# Fitting a nanobody to an ArsR family transcriptional regulator

This site on an ArsR family transcriptional regulator poses a mixed chemical problem. Its largely helical surface sets leucines and a tyrosine beside an asparagine and an arginine, so a binder has to cover greasy side chains without leaving their polar neighbours short of partners.

Target sequence: MLRQWANSVVRIETEKRRLEILEYLLGTPGYEAAASLLRLNCQRLGVPSTMDQTIAALQWLEEQELITVRRHADEIIARITLDGREVADGTRTVPGVMRPDP

Starting nanobody: QVQLQESGGGLVQPGGSLRLSCAASGFTFSSLWMYWVRQAPEKGLEWVSVIDDSGGNTYYADSVKGRFTVSRDNAKNTLYLQMNSLKPEDAAQYYCAKEREGSRNIFLDVRGQGTQVTVSS

Backbone model:
């Protein structure tokens, strides 16, 4: 019971982190941002995020083809895809990403 | 009207130092978070540093942490970036940006022409 409840909280935070990353990228000129800035933004929005958690979210989103990822210097840079934009604005639902507020 | 004017760029050798300035006007500088971003040719904008409204908290991209220091003087409406141990990878057009009002997200409002930093190999 406690472990299953704790797993549900982690799942909700994970799904919210993924959504917040997509929403940030959609709202940013150029549709891309560094992972460190994405982490900072998630923390400001009340989603506790380590860098490892942020990178894991980016890897998952890239596997779903909702973002692309590249390296520049020591930074990981994420860019939202056309499919990712539809998820961020709520036009499309993907399991594993929290639905945006109406 | 909102104005941001960057200065202090130039040509330096690897390992050198530069200090960038950003003069702000047309908004309440002391009430907003301020950012440094940079763009190399054919690259997207990369954030470099952020400083909160009071200057009490600073944050850096991993690629510059330990080498760059952001600061602000709210009495002079001026943002600074001290860049030490410069590498060829730091060569870029540098811009300051203000926090865009009306959003919970850290969206960046870039207005200036930027200042060029060139690091010779």

All structures and outcomes here are computed predictions of interface quality, untested by experiment. Numbering runs sequentially along each chain and follows no antibody scheme. Each mutant is made from, and compared with, the best nanobody so far, called the parent.

## I106Y and F107I

In the binder's CDR3 loop, Ile106 rests against target Leu40, Asn41 and Arg44, while its backbone hydrogen-bonds to Tyr24 and Asn41. Neighbouring Phe107 covers target Tyr24 and Gly27. Incorporating I106Y and F107I is predicted to reduce affinity. No reliable bound arrangement emerges, and this mutant cannot separate the effects of adding one ring and removing another.

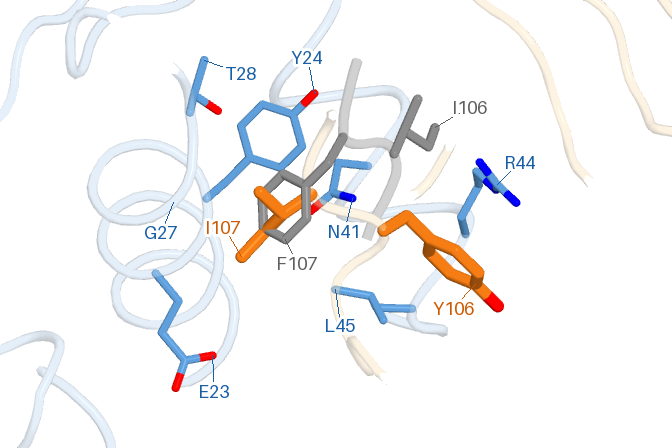
I106Y and F107I near target Tyr24, Gly27, Asn41 and Arg44, with old side chains gray, new ones orange and target residues blue. Dashes in these pictures mark polar contacts in a single prediction; only those that persist from model to model count as bonds in the text.

## R104K and F107L

Binder Arg104 leans on target Leu45, and Phe107 on target Tyr24 and Gly27. Predicted affinity for the R104K, F107L mutant goes down, and its placement is uncertain. The swaps preserve charge and hydrophobicity, respectively, so shape may matter at one or both positions.

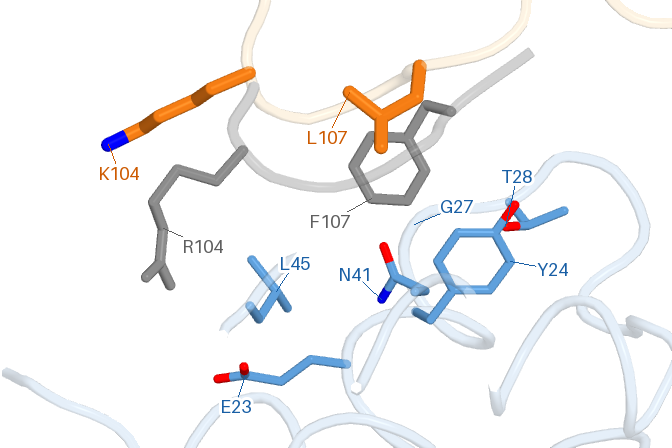
R104K and F107L overlaid on the parent's pose, near target Tyr24, Gly27 and Leu45.

## Y59F

Tyr59, in the binder's CDR2, only grazes target Leu40, and Y59F removes its hydroxyl. The swap is predicted to be about binding-neutral. Binder Phe59 and Val50 both now pack against that leucine, but the closer contact brings no clear benefit, so the parent stays.

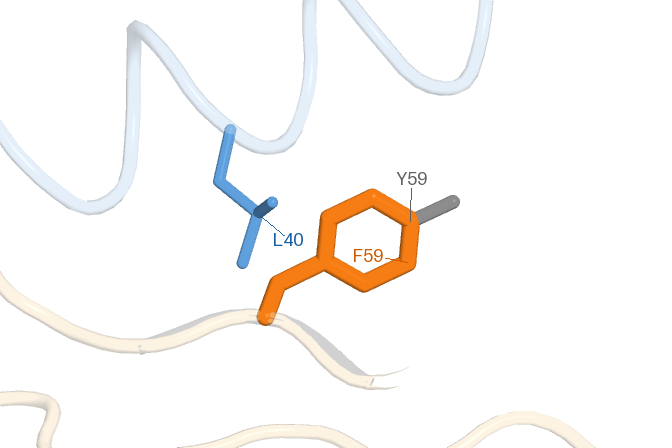
Y59F beside target Leu40, with the parent overlaid on the mutant's pose.

## I106Y

Here tyrosine alone replaces Ile106, which lies against target Leu40, Asn41 and Arg44. Given I106Y, predicted binding drops. There is no trustworthy structure to inspect, but this swap is unfavorable even with binder Phe107 intact, perhaps because the ring is too large for the space.

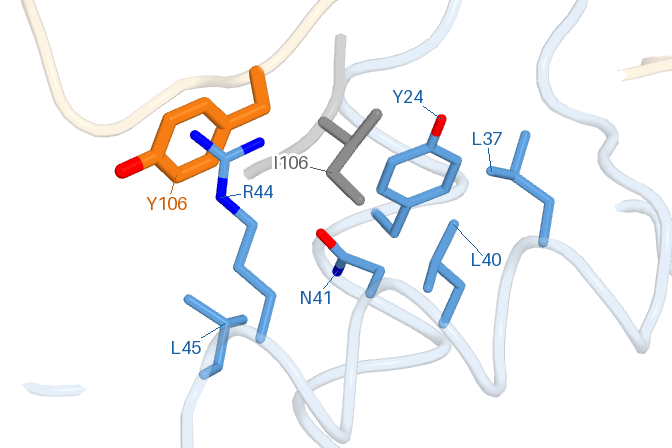
I106Y overlaid on the parent's pose, among target Leu40, Asn41 and Arg44.

## I106W

I106W puts an indole where isoleucine meets target Leu40, Asn41 and Arg44. Between this mutant and the parent, the predicted advantage goes to the parent. The complex is again poorly defined. A bulky ring could plausibly push the loop's backbone away from its hydrogen-bond partners.

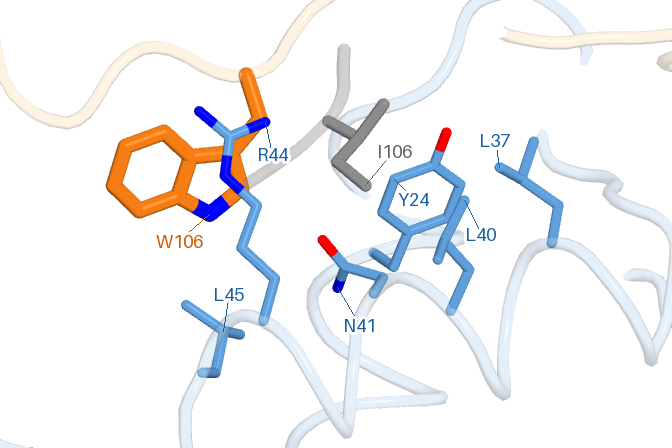
I106W overlaid on the parent's pose, near target Tyr24, Leu40, Asn41 and Arg44.

## I106L

I106L keeps the size of the side chain facing target Leu40, Asn41 and Arg44, but moves its branch one carbon outward. Modelled binding moves upward relative to the parent. Leu106 keeps the same packing partners and the backbone hydrogen bonds to target Tyr24 and Asn41. The contacts therefore don't explain the gain, though leucine may fit with less strain. I106L is carried forward.

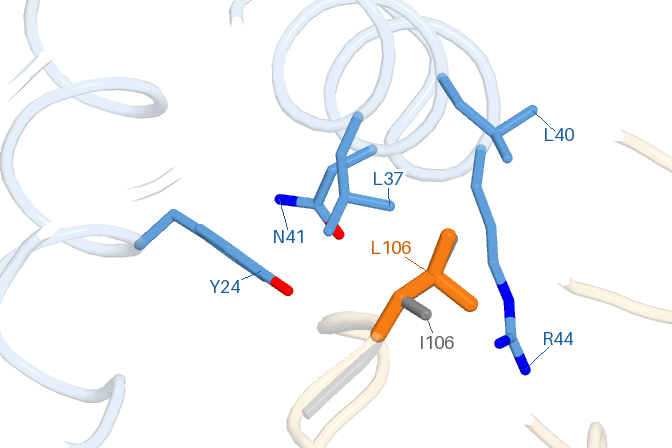
I106L among target Tyr24, Leu37, Leu40, Asn41 and Arg44.

## F107R

F107R exchanges the ring lying on target Tyr24 and Gly27 for a flexible, charged chain. Incorporating it is expected to reduce affinity, and the mutant has no dependable pose. Glycine leaves the target's backbone accessible, and a flat nonpolar ring probably covers that surface better than a strongly hydrated arginine.

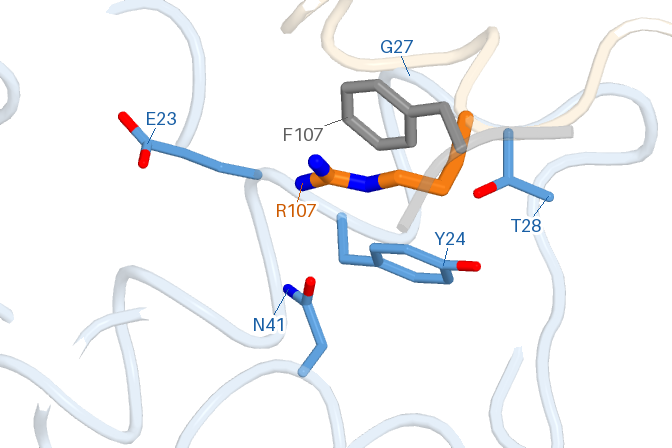
F107R overlaid on the parent's pose, near target Tyr24, Gly27 and Thr28.

## Y59V and E99Y

In this parent, Tyr59 packs against target Leu40, and Glu99 in CDR3 forms a salt bridge with target Arg44. Predicted affinity for the Y59V, E99Y mutant goes down sharply, leaving no credible complex. Tyrosine lacks the bridge's negative charge and valine has less reach than a ring, so either swap could be responsible.

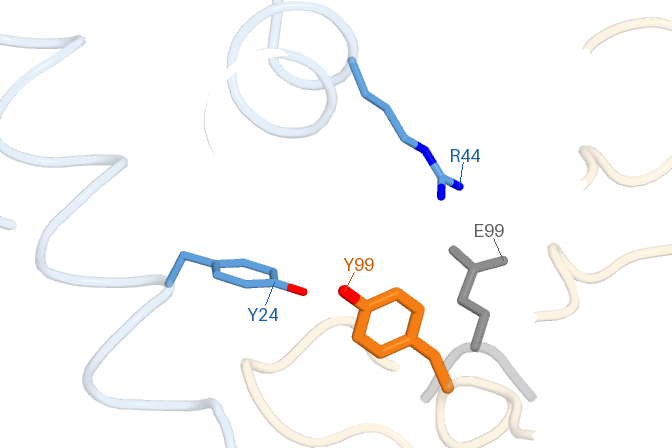
E99Y overlaid on the parent's pose, with target Tyr24 and Arg44.

## E99D and N105F

Binder Glu99 pairs with target Arg44, while Asn105 in CDR3 touches target Tyr24 and hydrogen-bonds to target Asn41. Together, E99D and N105F are a large loss for predicted binding. The new contacts cannot be read reliably. Aspartate keeps the charge but may fall short of the arginine, and phenylalanine's side chain cannot replace the amide's hydrogen bond.

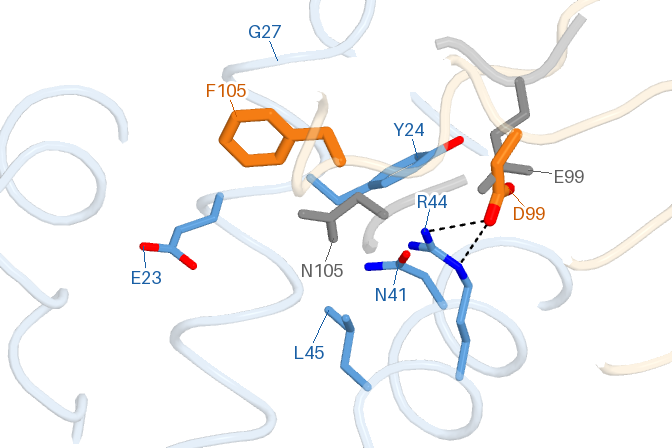
E99D and N105F near target Tyr24, Asn41 and Arg44.

## Y35S and L106R

Tyr35, in the binder's CDR1, brushes target Leu37, and Leu106 nestles against target Leu40, Asn41 and Arg44. With Y35S and L106R, computed binding drops and the binder's position becomes unclear. The new arginine might repel target Arg44, although losing the tyrosine ring could also contribute.

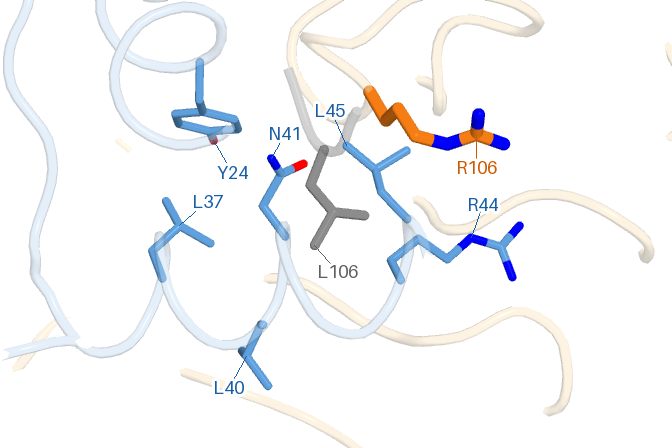
L106R among target Leu37, Leu40, Asn41 and Arg44.

## N105Y

N105Y changes only the asparagine that lies against target Tyr24 and Asn41 and hydrogen-bonds to the latter. In predicted binding, the parent holds a wide advantage. No convincing pose appears even though binder Glu99 is retained, which suggests that position 105 needs its small polar amide. A ring here could also account for the earlier result with N105F.

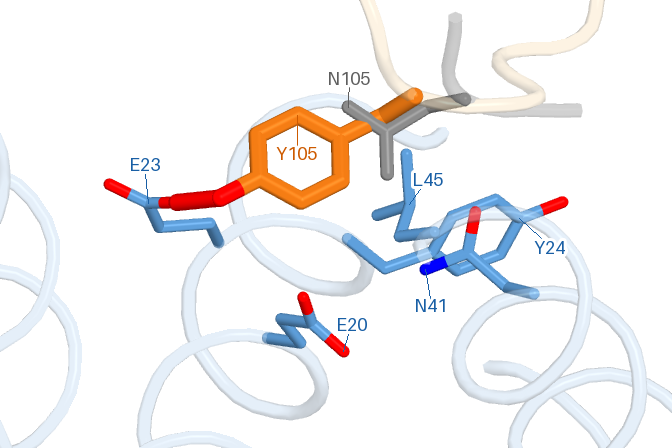
N105Y near target Tyr24, Asn41 and Leu45.

## L106Y and F107Y

Tyrosines replace both Leu106, which meets target Leu40, Asn41 and Arg44, and Phe107, which meets target Tyr24 and Gly27. Per the model, binding moves downward from the parent, with no settled geometry. Crowding at 106 would agree with the earlier aromatic swaps there, so the effect of a hydroxyl at 107 remains unknown.

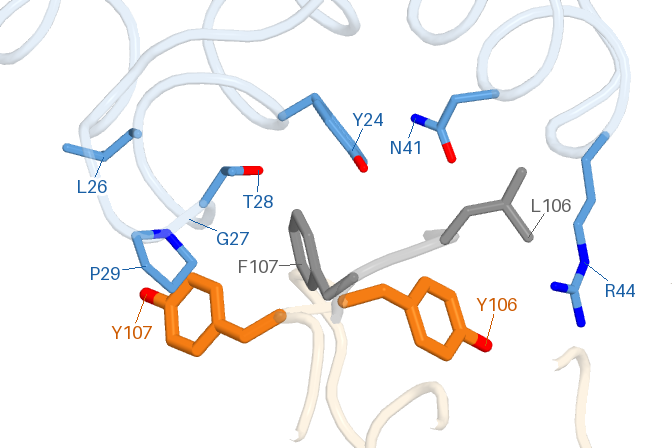
L106Y and F107Y overlaid on the parent's pose, near target Tyr24, Gly27, Asn41 and Arg44.

## V50I and Y59F

In CDR2, Val50 just reaches target Leu37, and Tyr59 sits against target Leu40. Incorporating V50I and Y59F is predicted to boost affinity greatly. Ile50 lightly touches both leucines, Phe59 stays on target Leu40, and the binder's framework Trp47 now packs there too.

An added methyl group and a lost hydroxyl probably make a snugger hydrophobic cluster. Y59F alone is about neutral, which hints at a role for Ile50, but that comparison uses an earlier parent and V50I is never tested alone. The credit belongs to the pair, and both are carried forward.

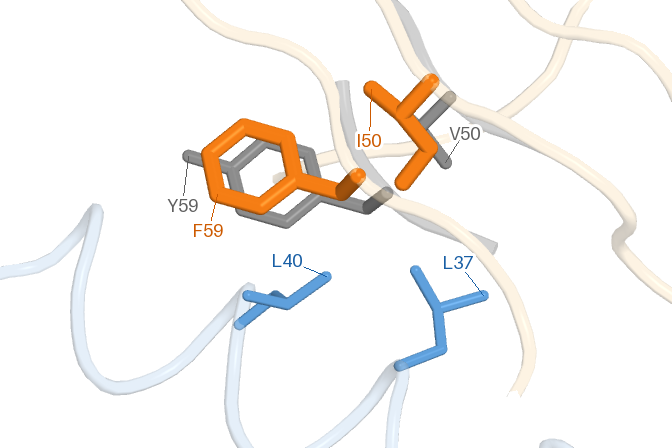
V50I and Y59F beside target Leu37 and Leu40.

## L108I

Leu108 in CDR3 makes glancing contact with target Tyr24 and Leu37. Predicted affinity for the L108I mutant goes up. Ile108 touches the same residues just as lightly, but binder Leu106 gains packing against target Leu37. The benefit may thus be indirect, with branching near the backbone adjusting the loop's shape. L108I joins the parent.

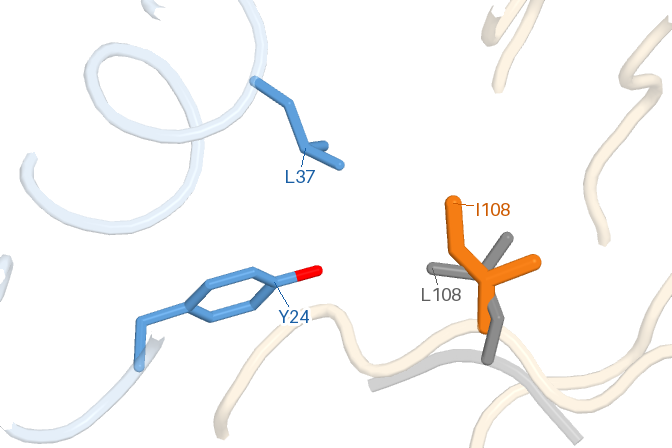
L108I beside target Tyr24 and Leu37.

## W33Q

The parent's Trp33, in CDR1, lies against target Arg44. W33Q is a large predicted loss for binding, and no well-defined complex remains. An indole offers arginine a broad face for packing and cation–π attraction, which glutamine probably cannot match.

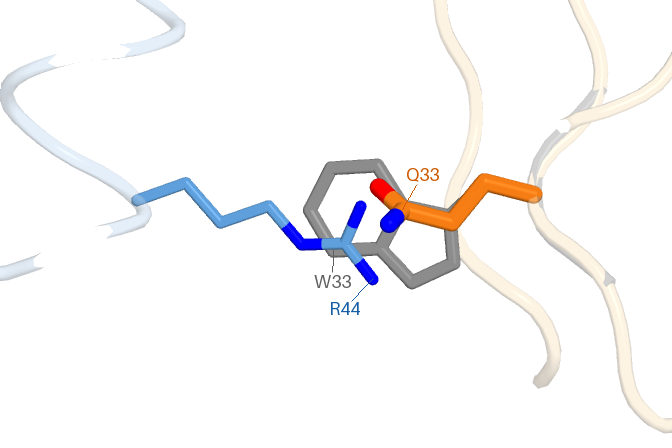
W33Q overlaid on the parent's pose, beside target Arg44.

## F59H and F107H

Binder Phe59 covers target Leu40, and Phe107 now spans target Tyr24, Gly27 and Thr28. Given F59H and F107H, predicted binding drops steeply.

Both histidines keep those partners, and His107 adds a hydrogen bond to the backbone of target Tyr24. Binder Arg104 trades its backbone-mediated hydrogen bonds with target Arg44 for a salt bridge to target Glu20 and packing against Leu45, while binder Leu106 loses its packing with target Leu37. Burying more polar rings may cost more than the new bonds repay, though neither swap can be singled out. The parent stays.

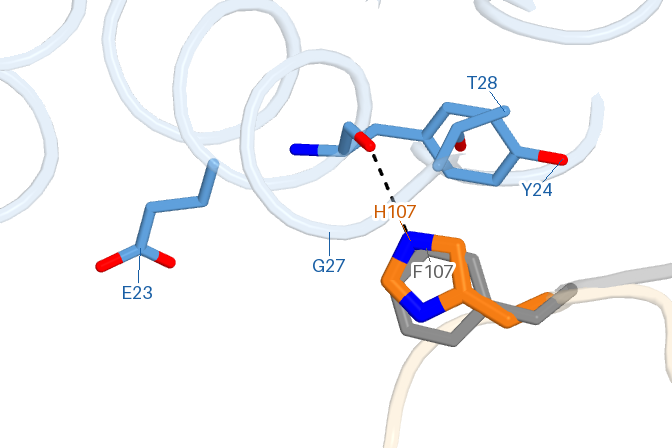
F107H near target Glu23, Tyr24, Gly27 and Thr28.

## What this target wants from a binder

The best design overall carries V50I, Y59F, I106L and L108I. Its interface is confidently modelled, and it is predicted to bind far better than the start.

Final sequence: QVQLQESGGGLVQPGGSLRLSCAASGFTFSSLWMYWVRQAPEKGLEWVSIIDDSGGNTFYADSVKGRFTVSRDNAKNTLYLQMNSLKPEDAAQYYCAKEREGSRNLFIDVRGQGTQVTVSS

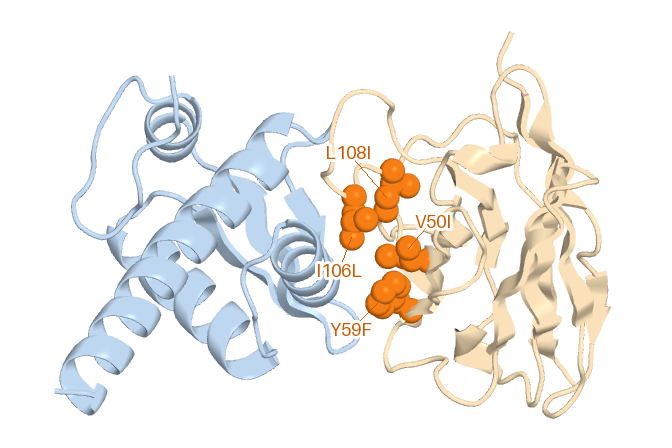
The whole final complex, with the target pale blue, the binder pale orange and side chains that differ from the start as orange spheres.

The predictions favor an interface centred on CDR3. Binder position 105 suits a small amide that can hydrogen-bond to target Asn41. Position 106 suits an aliphatic chain, leucine ahead of isoleucine, with its backbone bonded to target Tyr24 and Asn41. Phenylalanine at 107 covers target Tyr24, Gly27 and Thr28, and isoleucine is preferred to leucine at 108.

Around that loop, target Arg44 is best served by binder Glu99's charge and Trp33's aromatic face, with Arg104 bonding alongside. Target Leu37 and Leu40 favor the hydrophobic cluster of binder Trp47, Ile50 and Phe59.

The predictions argue against rings at binder positions 105 and 106, arginine at 107, glutamine at 33, and paired histidines at 59 and 107. Swaps at 35, 99 and 104 appear only in losing pairs, so the case against them is less certain. Overall, the predictions reward small adjustments of hydrophobic shape that preserve the central polar contacts.